# A nanobody against a MalT-like TPR protein

Our target is a MalT-like TPR region domain-containing protein from Streptomyces: MLGRPLSCAADVHLRLGHYGEAKRLYREAIHLVEQVGDIFLCARSLTRLGTAEQGEGNLGAAIALHHQALLQHQLLNPLTDPSCDWLEMDIRSRLGRAYLATGRVHDAHRQFQSVLDVHDARAHRADRARATEGLKDREAR

Our starting binder is this nanobody: DVQLVESGGGLVQPGGSLRLSCAASESISKFILMAWYRQGPGEQRELVAVINKNGRTAYADSVKGRFTISRDNAKNMVYLLMSNLRPEDTAVYYCNRNSTGPWGQGTQVTVSS

Structure prediction before any mutation:
């Protein structure tokens, strides 16, 4: 079975508050995607497993899982995969919310500030990419 | 499944160094990820360092600059070179290709004066 369908099914359970079933499906998805090296889907599934742990009150486990996701995300190349930035923002937003739930306000603020920094850097790269394409078009003429 | 056996742990003074080894029962050249985890008493298991098959690495903030993960595909070995060790590095260290297990026995690292 492919890991993406499992992770997507887990997303539905997570949204419905079925944290036990969400955790079971995310763990299966993670096992499969690690074997094939889908680092993006692994990190995405790890951080959502962390959200399911938080939903059950397991804040320590949640924070640990968000950090695991962030480490795995660092193996992605943001220059070749623009979805990498969205994933980083997703992980850091979830980590920040977990920090808030533990009362670690300064740690949460650092995560939310990092989300804004990633967003600004992503917009800057997109602007540069459009400018480069425009130069190529002029030269081809 | 491939068996992974950790070794190289021991008792060391603060500021000391150790090199952990992870021996695989099969060729590791096809393994996309290899990682070191650690678990202190009563703590959650945490990812410490990861290396992909292309040699790209990532580290937990708590060990960045002090620990180095490496892999030797010819010898089927993964290593964790730990420098400037601190008491908070005391834990059982595990290597794995998967974050979900199964886990081996691990190797104990104790940093104490």
């Amino acid at each position: 079975m492919l890991g993406r369908p499992l992770s997507c099914a887990a997303d539905v359970h997570l949204r419905l508050g079925h944290y036990g079933e969400a955790k079971r499906l995310y763990r299966e998805a993670i096992h499969l995607v690690e074997q094939v090296g889908d680092i993006f889907l692994c990190a995405r599934s790890l951080t959502r497993l962390g959200t399911a742990e938080q939903g059950e009150g397991n804040l320590g486990a949640a924070i640990a899982l968000h950090h695991q996701a962030l480490l795995q995300h660092q193996l992605l190349n943001p220059l070749t995969d623009p979805s990498c930035d969205w994933l980083e923002m997703d992980i850091r937003s979830r980590l920040g919310r977990a920090y808030l739930a533990t009362g670690r306000v300064h740690d949460a603020h650092r995560q939310f500030q990092s989300v804004l920094d990633v967003h600004d850097a992503r917009a800057h790269r997109a602007d540069r990419a459009r400018a480069t394409e425009g130069l190529k078009d002029r030269e081809a003429r | 499944d491939v068996q992974l056996v950790e070794s190289g742990g021991g008792l060391v003074q603060p500021g000391g160094s150790l090199r952990l080894s992870c021996a695989a029962s099969e060729s590791i050249s096809k393994f996309i990820l290899m990682a070191w985890y650690r678990q202190g008493p009563g703590e959650q298991r945490e990812l410490v360092a990861v290396i992909n098959k292309n040699g790209r690495t990532a580290y937990a903030d708590s060990v960045k600059g002090r620990f180095t993960i490496s892999r030797d595909n010819a010898k089927n070995m993964v290593y964790l070179l730990m420098s400037n060790l601190r008491p908070e590095d005391t834990a059982v260290y595990y290597c794995n290709r998967n974050s979900t297990g199964p886990w081996g026995q691990g190797t104990q690292v104790t940093v104490s004066s």

The site is mostly helical. Numbering sequentially along each chain, the binder's CDR1 meets target V36, G37 and I39, CDR2 lies along target L71 and Q74 through L76, and CDR3 reaches target I30, H31 and E34. In the framework, Q44 touches target A61, and L47 rests against target Q68 and L71.

Every structure here is a model, so take each effect on binding as computed rather than measured. We compare each variant with the best so far, the working design, and all replacements are in the binder.

## CDR2, alone and with the other loops

We begin with Y59→W, at a tyrosine that only grazes target L71 and Q74. Here is the call: predicted binding is down. The new residue's backbone hydrogen-bonds to target Q74, but binder R56 loses its bond to the Q74 backbone, perhaps a poor trade.

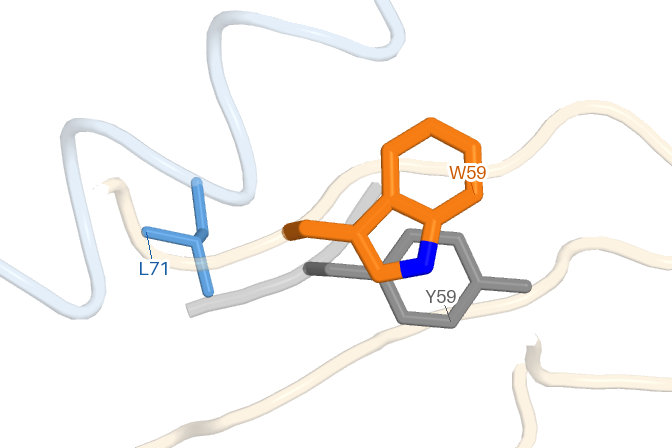
Y59→W beside target L71, with the old side chain gray, the new one orange and the target blue. In every panel, a dashed line is a polar contact in that particular model; some don't hold up in repeat predictions, and the text doesn't count them.

Next come T57→I, A58→G, R97→N and S99→G. T57 skims target L75, and R97 target E34 and Q35, while A58 contacts target L71 and Q74, and S99 hydrogen-bonds to target E34. These replacements severely compromise predicted affinity. No reliable binding pose emerges. Two new glycines may loosen the loops, but we cannot isolate a cause.

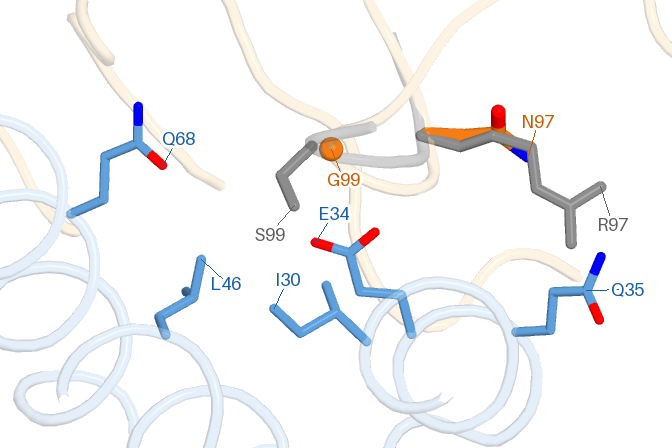
S99→G and R97→N laid onto the earlier pose, near target I30, E34 and Q35.

Now take R56→N, A58→V, Y59→F and G101→A. R56 bonds to the target backbone at Q74 and L76 and leans on L75. A58 and Y59 face target L71 and Q74, and G101 has no lasting contact. The short version: much worse predicted binding. The model finds no convincing placement, leaving no contacts to interpret.

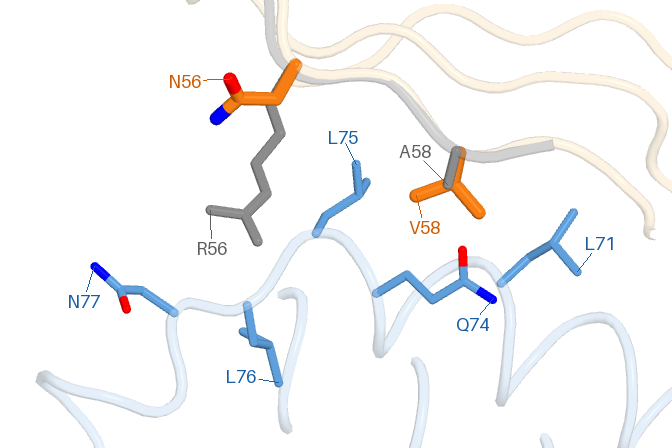
R56→N and A58→V laid onto the earlier pose, near target L71, Q74 and L75.

Another variant combines L33→F, R56→H, S99→E and T100→R. The old residues engage, respectively, target I39, Q74 through L76, E34, and I30 with H31. Predicted binding strength seems far lower than for the working design. The pose is uncertain, though a glutamate near target E34 could bring repulsion.

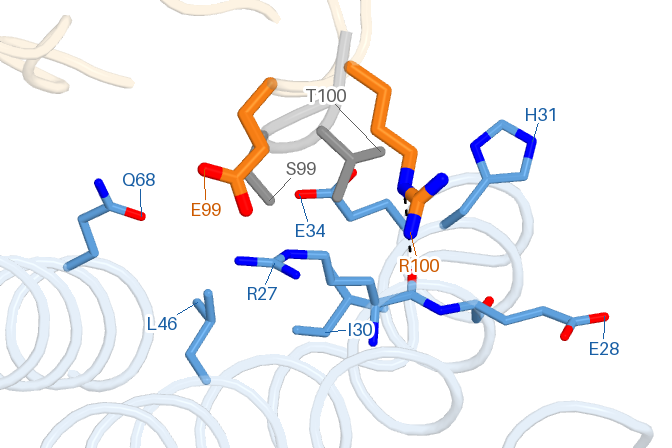
S99→E and T100→R with target R27, I30, H31 and E34.

Then we have L33→H, R56→N, N98→H and S99→N. L33, R56 and S99 hold the contacts just described, while N98 brushes target H31, E34 and Q35. This variant shows greatly reduced binding in the prediction. Again there is no dependable pose, and the four effects cannot be separated.

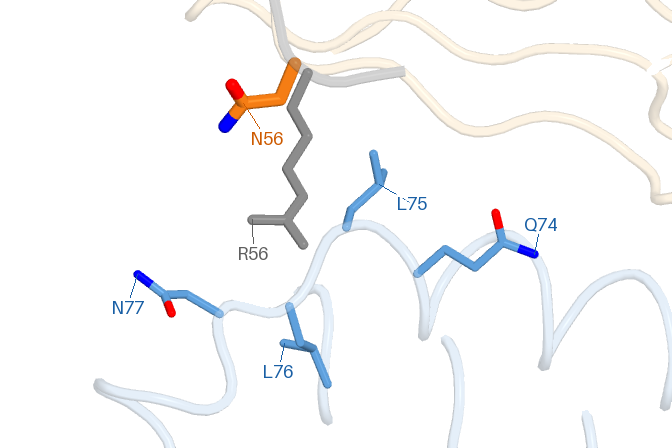
R56→N with target Q74, L75, L76 and N77.

## Individual sites across the loops

Still on the starting sequence, we try N98→D, at that light contact with target H31, E34 and Q35. The call here: predicted binding is flat. Aspartate hydrogen-bonds to target H31 but puts its negative charge near E34, and the two effects may cancel.

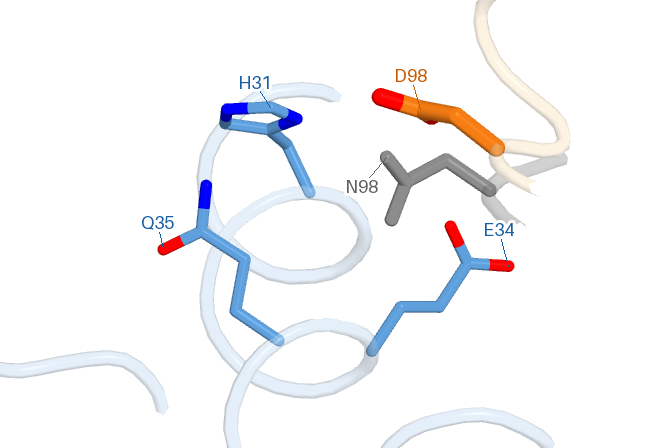
N98→D with target H31, E34 and Q35.

R56→Y replaces the arginine that bonds to the target backbone on either side of L75. This replacement leaves predicted affinity about where it is. Tyrosine only skims target L75, while binder V50 gains contact with target L71. The arginine's bonds appear dispensable, or at least replaceable.

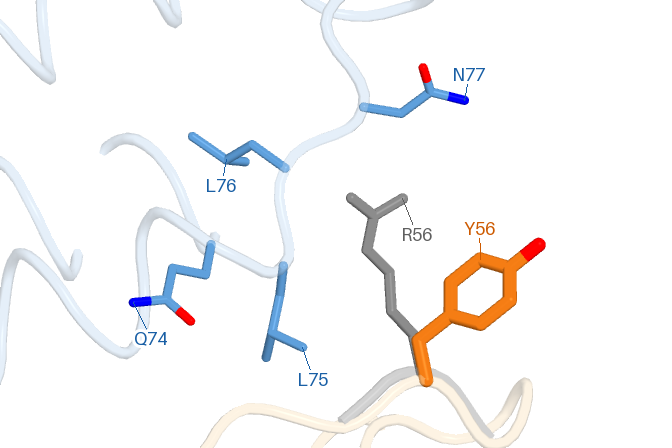
R56→Y with target Q74, L75, L76 and N77.

L33→V shortens the CDR1 side chain lying against target I39. In short: likely no change in predicted binding. Valine keeps target I39 and adds L75, so a smaller hydrophobic residue seems sufficient. None of these ties is carried forward.

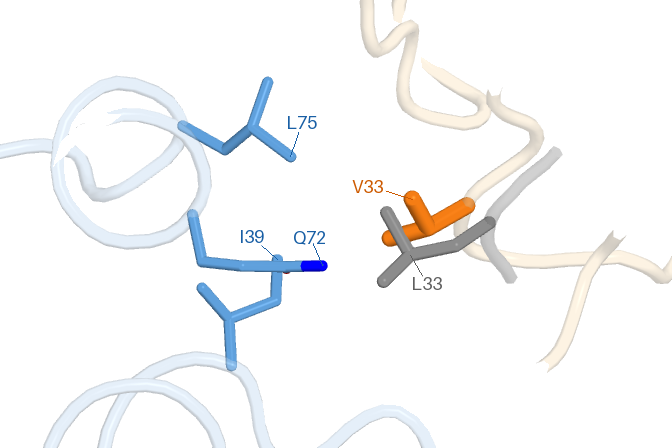
L33→V with target I39, Q72 and L75.

L33→H puts a polar ring at the same contact with target I39. Modeled binding strength comes out lower than for the working design. Histidine meets target E34 instead, and binder Q44 picks up target G60. Giving up the hydrophobic pairing with I39 plausibly outweighs both.

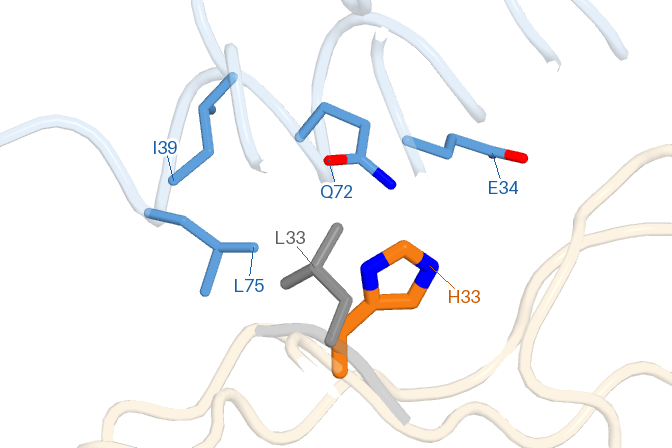
L33→H with target E34, I39, Q72 and L75.

## CDR3 and the surface around target H31

N98→F brings an aromatic ring to where asparagine brushes target H31, E34 and Q35. The variant shows improved predicted binding and becomes the working design. Phenylalanine settles against all three residues, while binder Q44 gains target G60 and binder S99 hydrogen-bonds to target Q68. Even polar side chains offer carbon surface, which the ring probably covers without aspartate's charge penalty.

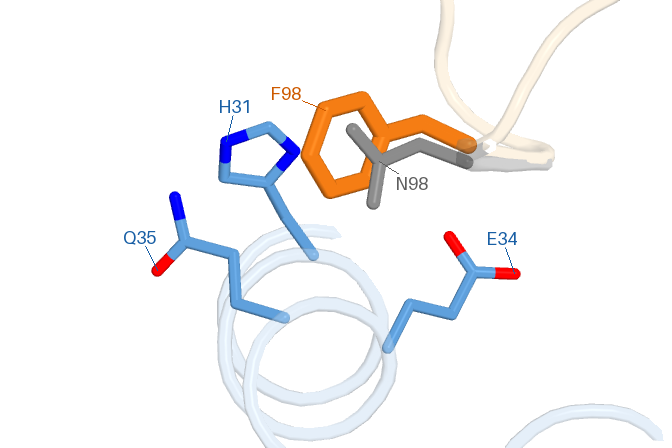
N98→F with target H31, E34 and Q35.

With F98 in place, G101→A adds a methyl group to a residue without persistent target contact. Here the computed call is that binding is sharply down. Alanine finds no partner either, but binder Q44 loses target G60, F98 loses target H31, and R56 loses its bond to target Q74. Glycine may permit a backbone shape that seats the wider interface.

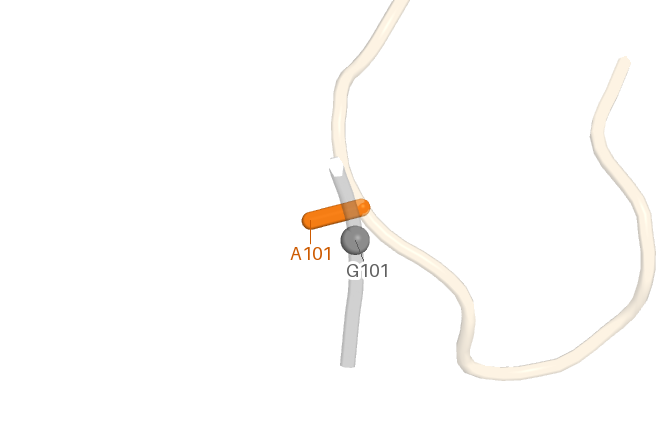
G101→A, with no target residue close enough to draw.

Next door, T100→N replaces a threonine that touches target I30 and hydrogen-bonds to H31. The replacement heavily compromises expected affinity. Asparagine holds no stable contact, binder S99 loses a bond to target E34, and binder F98 shifts from target H31 and Q35 to L46 and Q72. Threonine, with both a methyl and a hydroxyl, probably keeps the loop aligned.

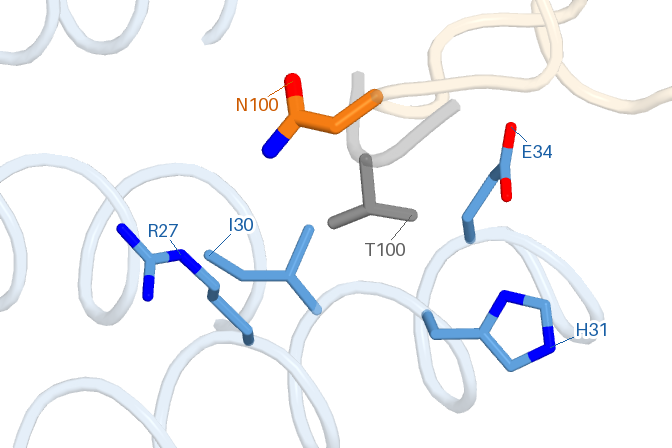
T100→N with target R27, I30, H31 and E34.

## The loops facing target E34, I39 and L75

Now consider K30→S, N52→D, A58→N and S99→Y. Binder K30 and N52 have no regular partners. A58 at this point contacts target L71, Q74 and L75, and S99 bonds to target E34 and Q68. The short version: better predicted binding, so all four join F98 in the working design.

Tyrosine keeps the backbone bond to target E34 and reaches target I30, L46, L49 and L65, a hydrophobic patch that should suit a large ring. N58 hydrogen-bonds to target Q74 and the L71 backbone, D52 grazes target L75, and S30 stays unengaged. Binder Y37 gains target Q68 and L33 gains target Q72, although R56 loses its bond to target Q74 and F98 loses target H31. Tyrosine is a tempting explanation, but the gain belongs to the group.

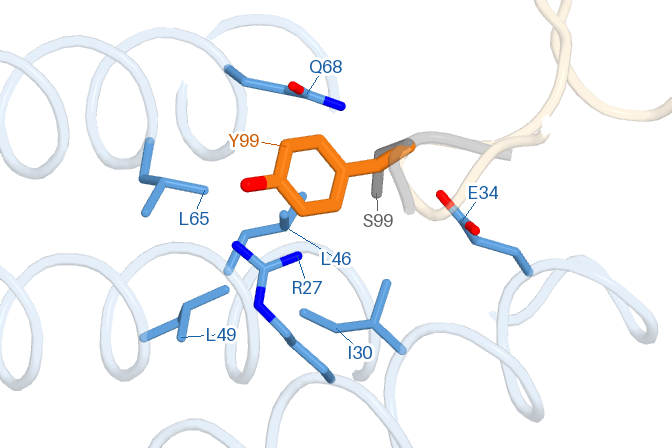
S99→Y with target I30, E34, L46, L49 and L65.

From there we try F31→I, L33→F, F98→N and Y99→I. Binder F31 has no consistent contact, L33 meets target I39 and Q72, F98 covers target E34 and Q35, and Y99 occupies the hydrophobic patch. Computed binding strength falls far below that of the working design.

Binder I31 remains unengaged, F33 adds target L75, and N98 bonds to target E34. I99 reaches only target L65 and Q68, and binder T100 loses its hold on target H31 and E34. A poorly seated CDR3 is plausible, though no single replacement can be blamed.

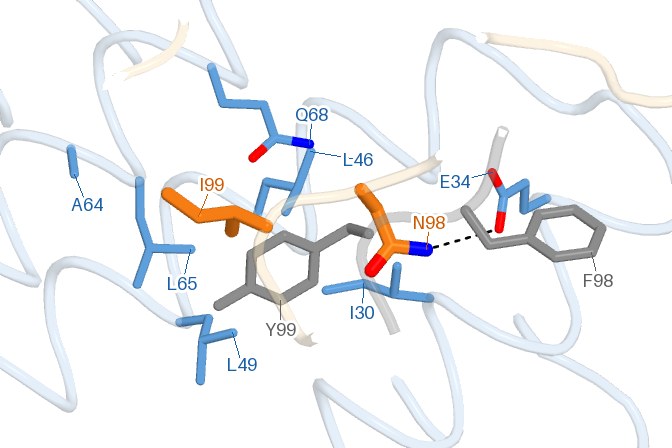
Y99→I and F98→N with target I30, E34, L46, L65 and Q68.

Y99→N alone changes the residue spanning target I30, L46, L49 and L65. This variant shows far weaker modeled binding. It has no trustworthy pose, and a short amide presumably cannot cover that nonpolar surface. Here we do have isolated evidence that tyrosine matters in this design.

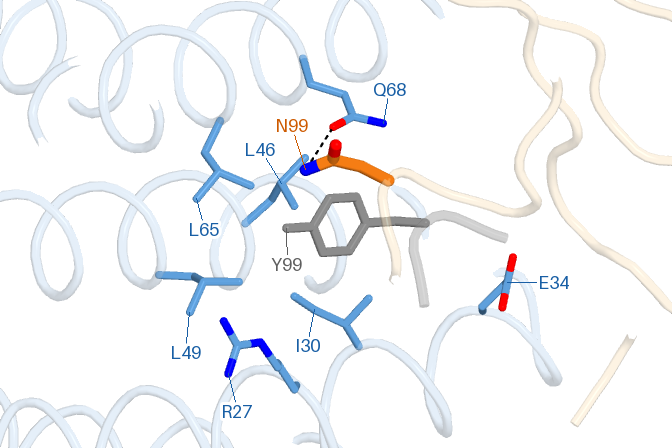
Y99→N with target I30, L46, L49 and L65.

L33→N swaps the leucine against target I39 and Q72 for a polar residue of similar size. The call: predicted binding is down steeply. The model cannot place the binder with confidence. Taken with valine and histidine, this suggests that hydrophobic character matters more here than exact size.

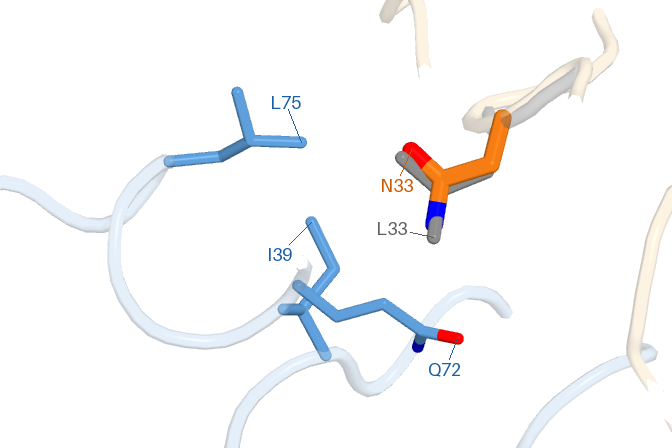
L33→N laid onto the earlier pose, near target I39, Q72 and L75.

Next are D52→Y, Y59→F, F98→D and Y99→N. D52 and Y59 lightly touch target L75 and L71, respectively, while F98 lies over target E34 and Q35, and Y99 over the hydrophobic patch. Together the replacements badly compromise predicted affinity. No clear pose results, and since Y99→N is so costly alone, we learn little about the others.

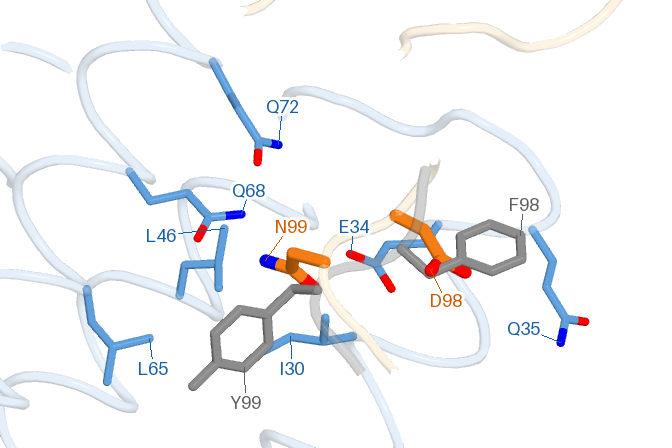
Y99→N and F98→D laid onto the earlier pose, near target I30, E34, Q35 and L46.

R56→L replaces an arginine that now hydrogen-bonds to the backbone of target L75. In brief: likely no change in computed binding, and arginine stays. Leucine rests against target L75, apparently exchanging a polar contact for a comparable nonpolar one.

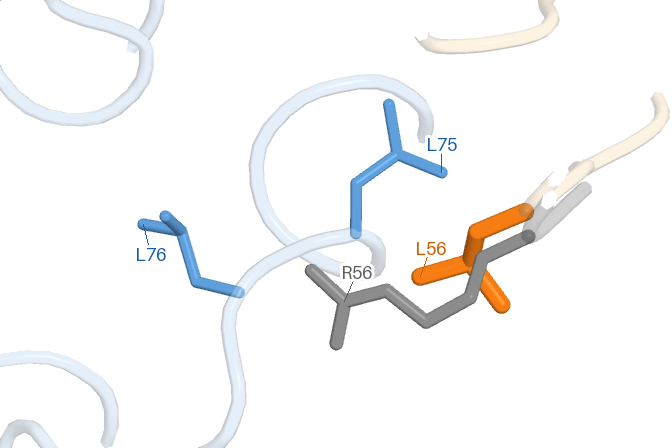
R56→L with target L75 and L76.

## The whole interface

The best design carries K30→S, N52→D, A58→N, N98→F and S99→Y. Its interface is modeled with confidence, and it is predicted to bind far better than the start.

Here is its sequence: DVQLVESGGGLVQPGGSLRLSCAASESISSFILMAWYRQGPGEQRELVAVIDKNGRTNYADSVKGRFTISRDNAKNMVYLLMSNLRPEDTAVYYCNRFYTGPWGQGTQVTVSS

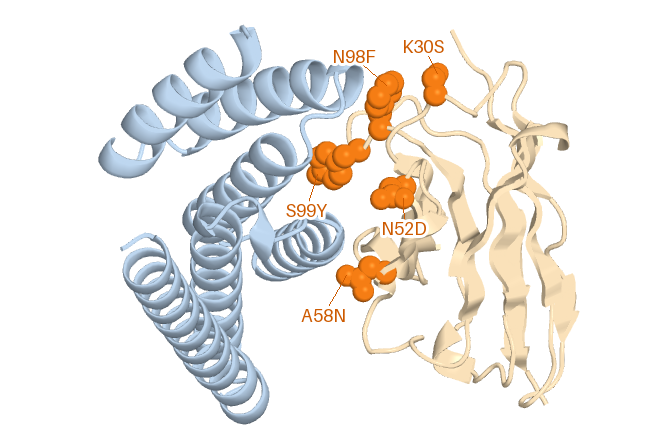
The final complex, with the target pale blue, the binder pale orange and side chains that differ from the start as orange spheres.

So what does this target want? In CDR3, the predictions favor phenylalanine at 98 over target E34 and Q35, tyrosine at 99 against target I30, L46, L49 and L65, threonine at 100 bonding to target H31 and E34, and glycine at 101. In CDR1, they favor leucine or valine at 33 against target I39.

In CDR2, N58 supplies hydrogen bonds to target L71 and Q74, though its own contribution is untested, and position 56 accepts arginine, tyrosine or leucine. Binder I32, Y37, Q44, L47 and V50 also make contact but are never varied.

The predictions argue against polar residues at 33, tryptophan at 59, asparagine at 99 or 100, and even a methyl group at 101. Above all, they favor aromatic coverage from CDR3, with its neighboring threonine and glycine left intact.